# Nanobody mutations against ribosomal RNA large subunit methyltransferase E

The target is ribosomal RNA large subunit methyltransferase E from a Deltaproteobacteria bacterium.

Target sequence: MRDRRRDPYHRLARAEGFRARSAYKLAELDRRFGLLGRGDYVVELGAAPGGWLQIVLERVGPQGRAVGVDLTPITPLAAPNLYLLEADVREAATAQAILDHLGRHADVVLSDLAPKLTGVRARDETRSAALVETTLDLLPTLLRPGGRLLTKVFMGTDYEALLARLRRNFTEVKTTRAAATRPGSAELYAACIGHRYETGGSRKPSR

Starting nanobody (the binder), numbered sequentially along the chain: QVQLQESGGGLVQAGGSLRLSCAASGNTSGLKLMGWYRQAPGKEREFVAAIIDIGLTFYADSVKGRFTISRDNAKNTVYLQMNSLKPEDTAVYYCASLNTDYWGQGTQVTVSS

This is the structural model for those sequences.
């Protein structure tokens, strides 16, 4: 499930309307930043219930490919170039399973990962930052050089360090709010262009 | 600053068709995610369909295959074509901008058996 738990209207936006709002959010981000193109191979981390995958499939067309990954089942979409994995992005085997379905490194990685919130602000900020770090740790395996990342980010004590790491890994990093944001939402996204590996070539666990 | 006006409701026999229209006026530049909700007596308002400005559409399972949402950008109008109507489709239908939370006044649809 995408992180909509802070939205006071969550019940009214369940399942049916929620996917439309989620899809529109990605459509607007793509319009601004040029994230998705015809023929792209795309991975979405945290894909349930599948609103972003509908936009991805529309943008990449039949010559592209999409892999959606979530801990929970993703609502089925009928597309021959879509693969859905019920998996934990933190497990080492998950990155290889994604690559097996893609057949190559992705052109684009999309991450809408969010933690289950505890209600304790400092803990929730730390959990949110850890998910972004997990995404970054996967990029050498998943994302081609020159590729693009869109990831959910949150303001908090680790925000500037996360931005600094993103800027080390990408030639451009821009942050923005999504246009379909409900009243009272503080969701932010980082659009990152021009992937490059970190110096040293090793993968390190994030803190 | 935005007004949404529904039209096209009415009484129809089961199996029949209606087309609802939602005309938008005022500062319409931000109306990019448009949709229809409905509310039957004694029930909560429920999602019916939505369309985003790039043309992708979304439907509730209960109406998929029977209803079609579309938009005419030149007229700032969103349509809901309702085919194969059933008595359980009886409700007040509301047009909404889901990204800006503007709502119309509603139009009654009554499907008789």
């Amino acid at each position: 499930m995408r992180d909509r738990r802070r939205d006071p209207y969550h019940r009214l936006a369940r399942a049916e309307g929620f996917r439309a709002r989620s899809a529109y959010k990605l459509a607007e981000l793509d319009r601004r930043f040029g994230l998705l193109g015809r023929g792209d191979y795309v991975v979405e981390l945290g894909a349930a219930p599948g609103g972003w995958l509908q936009i991805v499939l529309e943008r990449v067309g039949p010559q592209g490919r999409a892999v959606g990954v979530d801990l929970t089942p993703i609502t089925p979409l009928a597309a021959p170039n879509l693969y859905l994995l019920e998996a934990d992005v933190r497990e080492a085997a998950t990155a290889q399973a994604i690559l097996d379905h893609l057949g190559r490194h992705a052109d684009v990685v999309l991450s809408d990962l969010a933690p289950k919130l505890t209600g304790v602000r400092a803990r929730d900020e730390t959990r949110s930052a850890a998910l972004v770090e997990t995404t970054l740790d996967l990029l050498p395996t998943l994302l081609r050089p020159g590729g693009r990342l869109l990831t959910k980010v949150f303001m908090g004590t680790d925000y500037e360090a996360l931005l600094a790491r993103l800027r080390r890994n990408f030639t451009e990093v821009k942050t923005t709010r999504a246009a379909a944001t409900r009243p009272g939402s503080a969701e932010l996204y980082a659009a990152c262009i021009g992937h490059r590996y970190e110096t040293g070539g090793s993968r390190k666990p994030s803190r | 600053q935005v007004q949404l006006q529904e039209s096209g409701g009415g009484l129809v026999q089961a199996g029949g068709s209606l087309r609802l229209s939602c005309a938008a006026s005022g500062n319409t530049s931000g109306l990019k995610l448009m949709g229809w909700y409905r509310q039957a007596p004694g029930k909560e308002r429920e999602f019916v369909a939505a369309i985003i400005d790039i043309g992708l559409t979304f439907y509730a399972d209960s109406v998929k295959g029977r209803f079609t949402i579309s938009r005419d950008n030149a007229k700032n109008t969103v349509y809901l074509q309702m085919n194969s109507l059933k008595p359980e489709d009886t409700a007040v239908y509301y047009c909404a901008s889901l990204n800006t939370d503007y709502w119309g006044q509603g139009t009654q649809v009554t499907v008789s058996s």

Every structure and outcome here is a computed prediction, with no binding measured.

## 1. N99D

The binder's Asn99, in CDR3, rests against target Tyr24 and becomes aspartate. The mutant ranks far lower than the starting design and has no reliable pose. Since the shape hardly changes, the likely cost is a negative charge beside the aromatic ring.

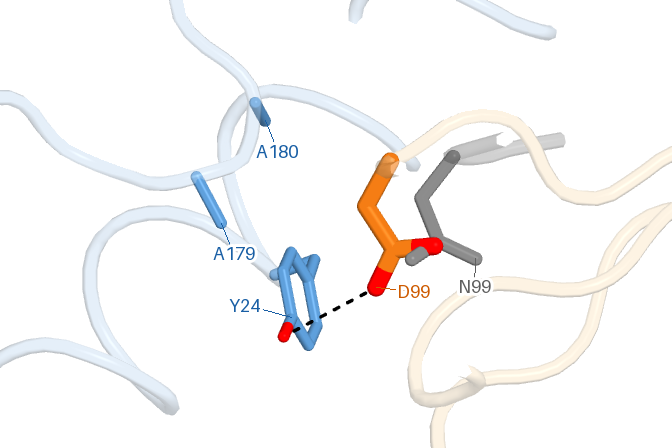
N99D with target Tyr24, Ala179 and Ala180, showing the old side chain in gray, the new one in orange and the target in blue. Dashes in these pictures mark polar contacts in a single prediction; the text goes by what most predictions agree on, which may be fewer bonds.

## 2. T57A and F58M

In CDR2, Thr57 grazes target Gln54, while Phe58 lies across target Arg19, Ala20, Ala23 and Gln54. Replacing both is predicted to be very harmful, leaving the binder's placement uncertain. Losing the broad ring is a plausible cause, but the mutations are not separated.

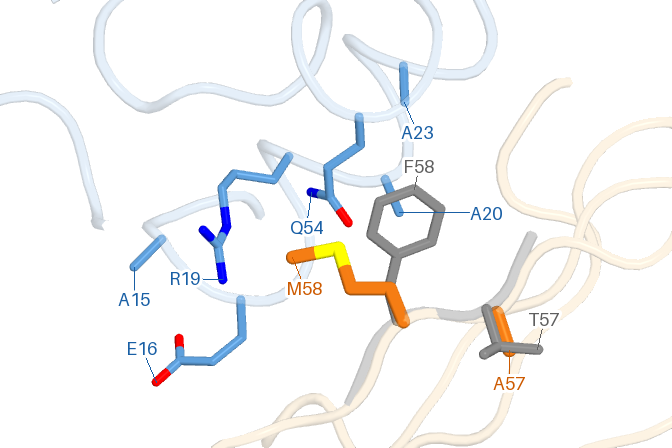
T57A and F58M, overlaid on the earlier pose, with target Arg19, Ala20, Ala23 and Gln54.

## 3. I52T

Ile52 of CDR2 packs against target Tyr24. Threonine here is computed to be strongly unfavorable, and no dependable complex emerges. It keeps the branching but is shorter and polar, so it probably covers the tyrosine poorly.

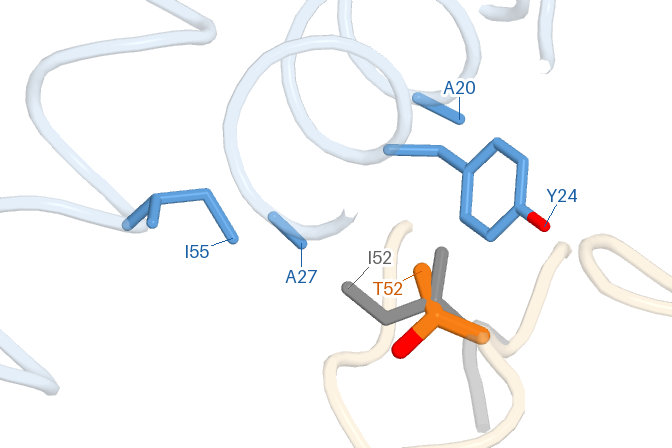
I52T, overlaid on the earlier pose, with target Ala20, Tyr24, Ala27 and Ile55.

## 4. L98D

Leu98 in CDR3 makes a backbone hydrogen bond to target Arg21. With aspartate, the design ranks much lower and finds no settled pose. An acid near arginine looks attractive, but this site may need a nonpolar side chain more than an opposite charge.

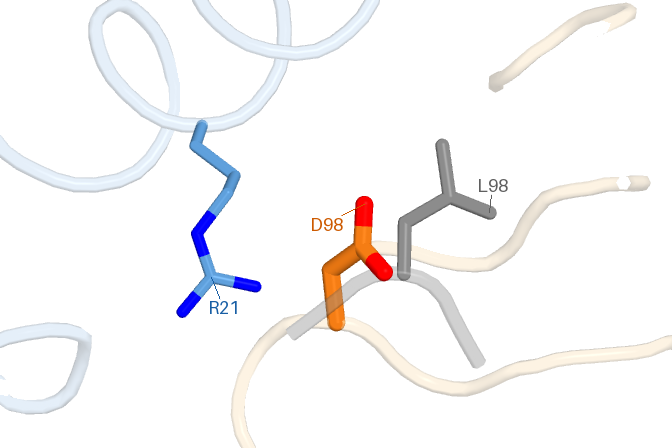
L98D beside target Arg21.

## 5. I52L and L56I

These CDR2 mutations exchange isomers at Ile52, which touches target Tyr24, and Leu56, which touches target Gln54, Ile55 and Glu58. The pair is predicted to be helpful and becomes the running best. Leu52 stays on Tyr24, while Ile56 meets Ile55 and Glu58 but not Gln54 in this model. Moving the branch points may refine the fit without sacrificing hydrophobicity, though neither mutation can be credited alone.

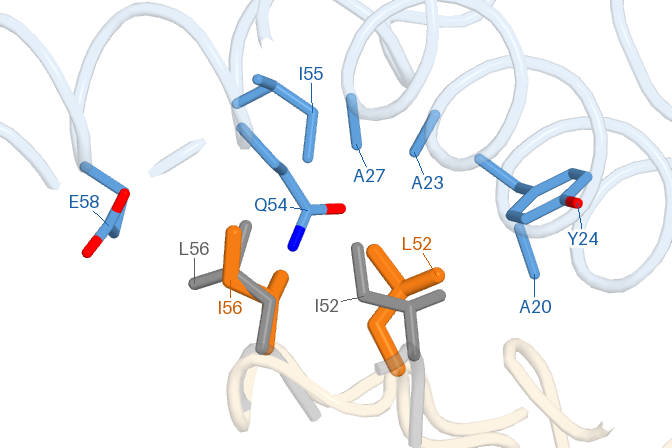
I52L and L56I with target Tyr24, Gln54, Ile55 and Glu58.

## 6. L52A and F58M

This mutant trims Leu52, which sits on target Tyr24, and replaces the Phe58 ring over target Arg19, Ala20, Ala23 and Gln54. It ranks far below the running best, with no convincing pose. Either mutation could be responsible, as both remove nonpolar bulk from the interface.

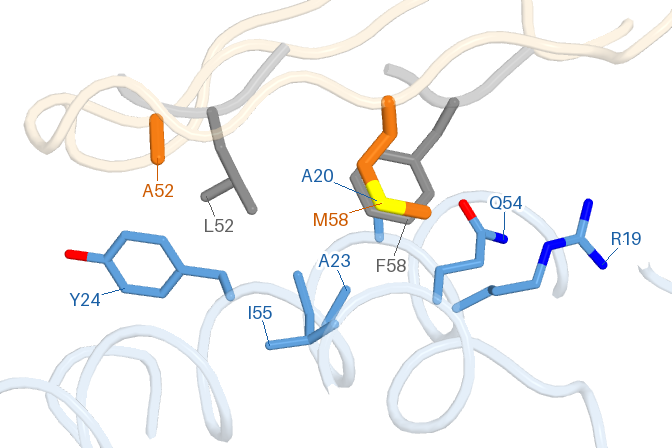
L52A and F58M with target Arg19, Ala20, Ala23, Tyr24 and Gln54.

## 7. Y59E and L98M

The binder's Tyr59 has no consistent target contact, and in the running best Leu98 leans on target Arg21. Mutating them is computed to be favorable, and both changes are carried forward. The pose shifts, Glu59 just reaches target Glu16, and Met98 both packs against Arg21 and hydrogen-bonds to it through the backbone. Flexible methionine may follow the arginine's aliphatic stem better, although Glu59 could also contribute.

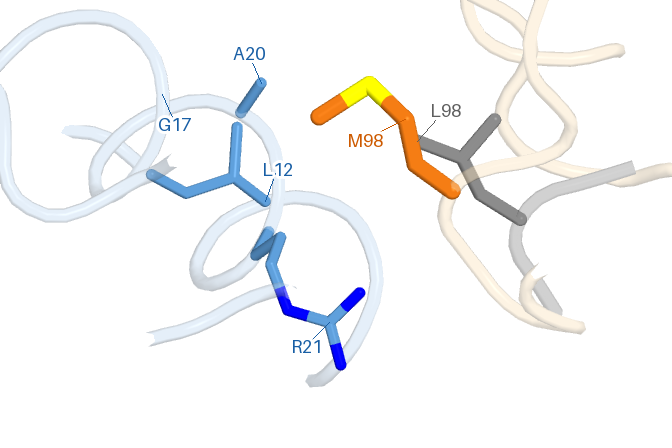
L98M with target Leu12, Gly17, Ala20 and Arg21.

## 8. L52F and D101N

Leu52, against target Tyr24, gains a ring, while the binder's Asp101, which brushes target Arg6, loses its charge. The combination is predicted to be very harmful and cannot be placed with confidence. Phenylalanine may crowd the tyrosine, but an effect of D101N cannot be excluded.

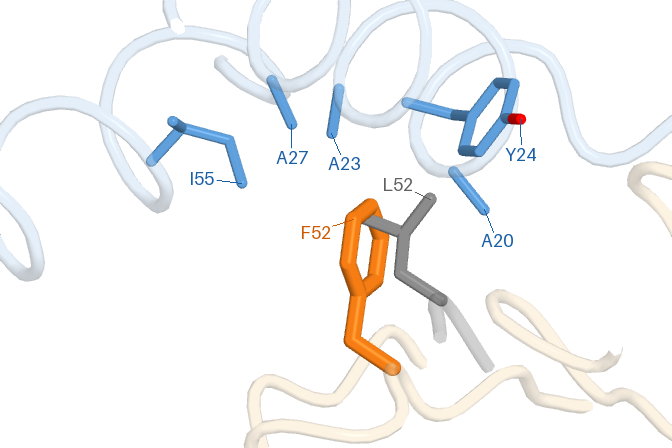
L52F with target Ala20, Ala23, Tyr24, Ala27 and Ile55.

## 9. L52Y

Here only Leu52 changes, setting a tyrosine at the contact with target Tyr24. The mutant ranks far lower and lacks a reliable pose. Together with the threonine, alanine and phenylalanine mutants, this suggests a snug space suited to a medium aliphatic side chain.

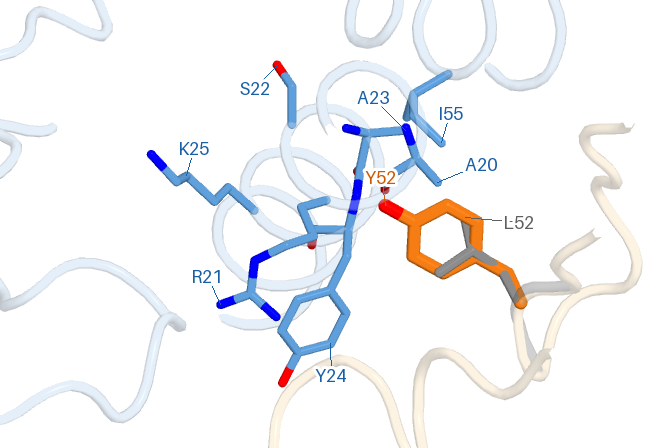
L52Y, overlaid on the earlier pose, with target Ala20, Arg21, Ala23, Tyr24 and Ile55.

## 10. F58W and M98E

Phe58 covers target Arg19, Ala20, Ala23 and Gln54, and Met98 holds target Arg21 through packing and a backbone hydrogen bond. Tryptophan and glutamate at these positions are computed to be strongly unfavorable. In a shifted pose, Trp58 keeps the ring's contacts and hydrogen-bonds to Gln54, Glu98 forms a salt bridge with Arg21, and the binder's Asp61 gains a backbone hydrogen bond to target Glu16. These bonds may not repay the loss of methionine's packing, which would agree with L98D, but the tryptophan's share is unresolved.

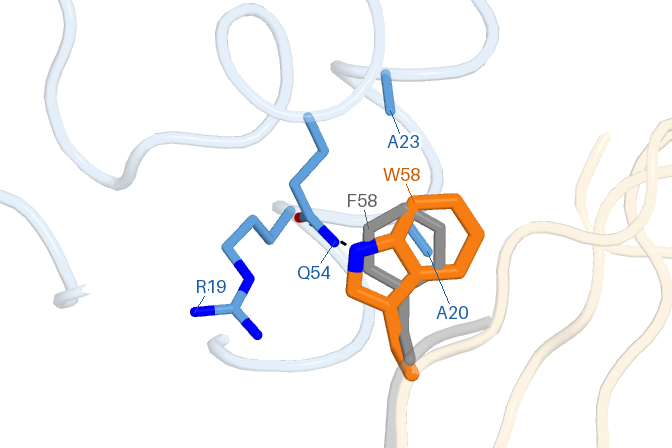
F58W with target Arg19, Ala20, Ala23 and Gln54.

## 11. F58H

Histidine alone replaces Phe58 on the patch formed by target Arg19, Ala20, Ala23 and Gln54. The design drops far lower in rank. The pose moves, and His58 retains only Arg19. The binder's Lys64 is no longer near that like-charged arginine, yet any relief is evidently insufficient. A smaller, more polar ring probably cannot cover the alanines.

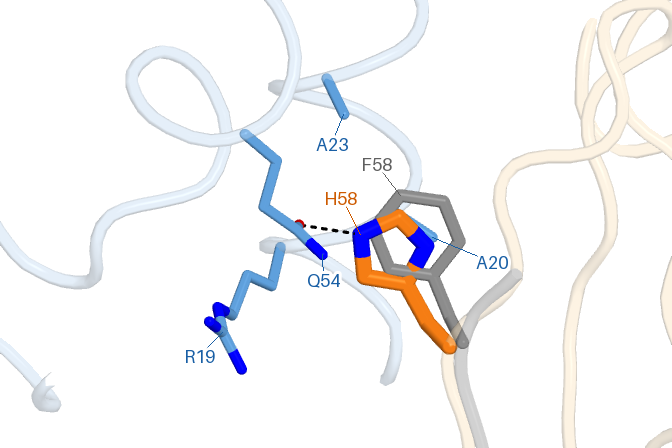
F58H with target Arg19, Ala20, Ala23 and Gln54.

## 12. L33N and I54S

Leu33 in CDR1 nestles among target Ala20, Arg21 and Tyr24, while Ile54 in CDR2 skims target Ile55, Glu58 and Arg59. Making both polar is predicted to be very harmful, and the complex is poorly defined. Leu33 is more closely engaged and so the likelier loss, though this mutant cannot establish that.

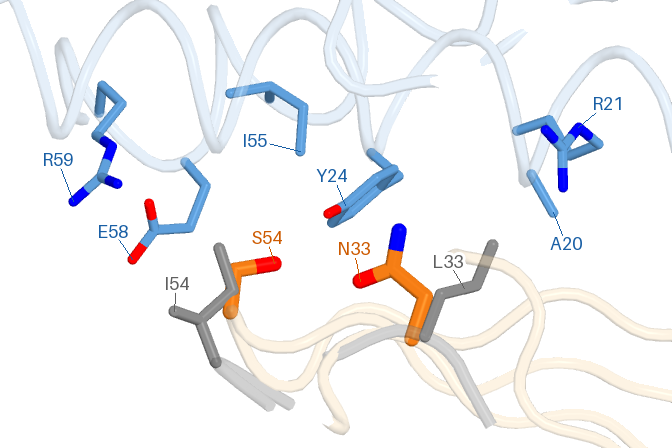
L33N and I54S, overlaid on the earlier pose, with target Ala20, Arg21, Tyr24, Ile55, Glu58 and Arg59.

## 13. K32I

Lys32 in CDR1 lies on target Tyr24 and forms a salt bridge with target Glu28, but also sits near the positive target Arg31. The isoleucine mutant ranks higher and takes over as the running best. Ile32 keeps the Tyr24 contact while shedding both charge interactions. In the framework, Glu44 gains a hydrogen bond to target His10, Glu46 and Phe47 reach target Ala13, and Lys64 is no longer close to target Arg19. Nonpolar packing and less repulsion appear to outweigh the salt bridge.

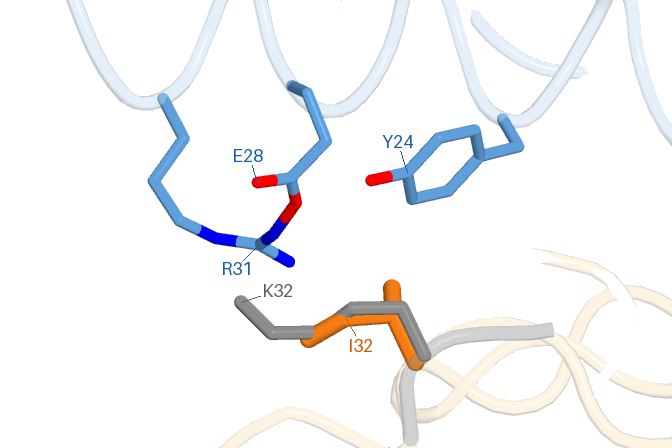
K32I with target Tyr24, Glu28 and Arg31.

## 14. F58W and E59N

Phe58 now spans target Glu16, Arg19, Ala20, Ala23 and Gln54, and the binder's Glu59 lightly touches Glu16. The double mutation is predicted to be harmless but ranks about level, so it is not kept. Trp58 gives up Arg19 and hydrogen-bonds to Gln54, Asn59 remains peripheral, and Met98 loses its backbone bond to target Arg21. Tryptophan thus seems tolerable, pointing toward M98E as the problem in mutant 10, although the backgrounds differ.

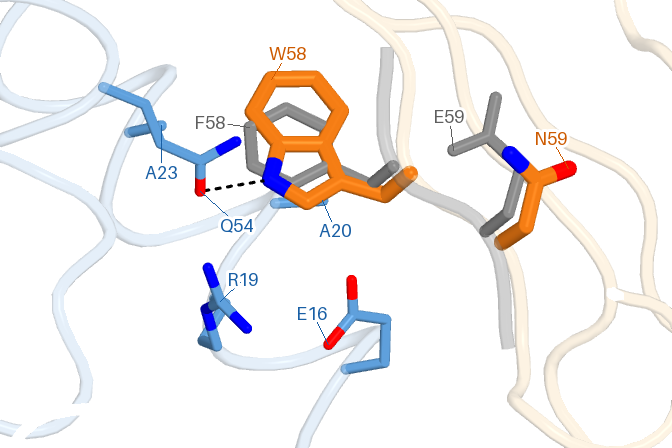
F58W and E59N with target Glu16, Arg19, Ala20, Ala23 and Gln54.

## 15. L33Y

Tyrosine replaces Leu33 among target Ala20, Arg21 and Tyr24. This is computed to be strongly unfavorable, with no trustworthy pose. The rigid ring is probably too bulky for a site that, judging from the asparagine mutant, may also disfavor polarity.

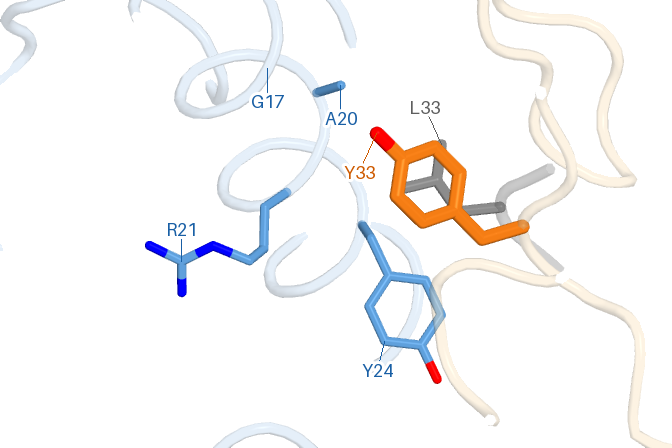
L33Y with target Gly17, Ala20, Arg21 and Tyr24.

## 16. E59Y and N99D

Glu59, at the edge of target Glu16, reverts to tyrosine, and Asn99, on target Tyr24, becomes aspartate. The mutant ranks far below the running best. Both positions keep their contacts and the binder's Glu44 reaches target Arg4, but Tyr37 loses its hydrogen bond to target Arg21 and Glu46 leaves target Ala13. Aspartate is the main suspect given mutant 1, though the reversion may add to the cost.

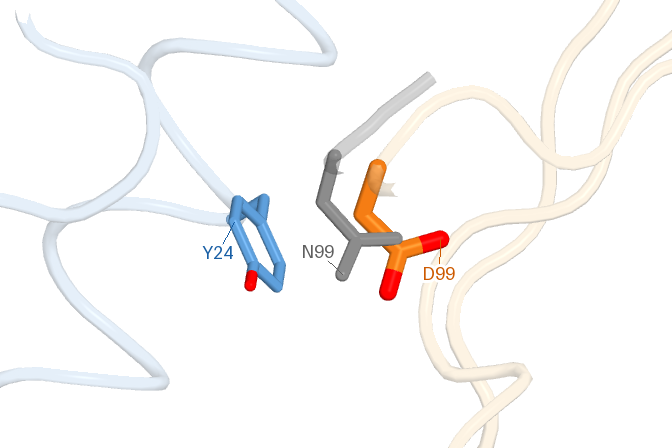
N99D beside target Tyr24.

## The final design

The best design overall is mutant 13, carrying K32I, I52L, L56I, Y59E and L98M. It ranks far higher than the start, and its interface is predicted with confidence.

Final sequence: QVQLQESGGGLVQAGGSLRLSCAASGNTSGLILMGWYRQAPGKEREFVAAILDIGITFEADSVKGRFTISRDNAKNTVYLQMNSLKPEDTAVYYCASMNTDYWGQGTQVTVSS

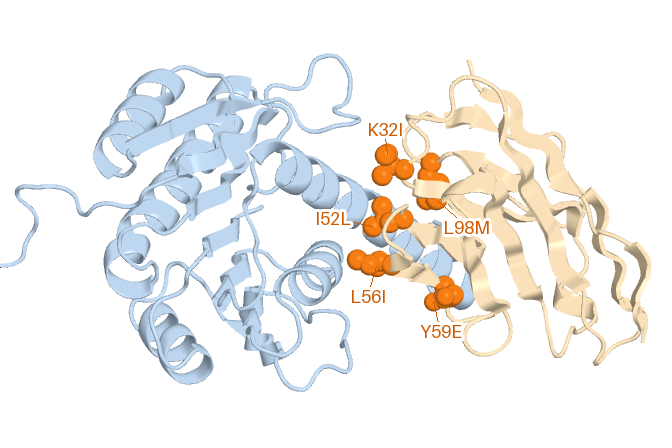
The final complex, with the target in pale blue, the binder in pale orange and side chains that differ from the start as orange spheres.

## What this target wants

The predictions favor close, mostly nonpolar packing on the target's helical surface around Ala20, Arg21 and Tyr24. The binder surrounds Tyr24 with Ile32, Leu33, Leu52 and Asn99. Medium aliphatic side chains suit positions 32, 33 and 52, and neutral asparagine is preferred to aspartate at 99. Position 58 favors a large hydrophobic ring over target Ala20 and Ala23, either phenylalanine or possibly tryptophan. Isoleucine fits at 56, against target Gln54, Ile55 and Glu58, and methionine fits at 98, along target Arg21, though each arrives with a partner mutation.

Polar contacts complete the modelled interface: the binder's Tyr37 bonds to target Arg21, Glu44 to His10 and Arg14, Asp53 to Arg31, and the Thr57 backbone to Gln54. Their individual importance is untested.

The predictions argue against aromatic, small or polar residues at 52, tyrosine and probably asparagine at 33, histidine at 58, and acids at 98 or 99. On this arginine-rich surface, they favor preserving nonpolar packing over trading it for a salt bridge.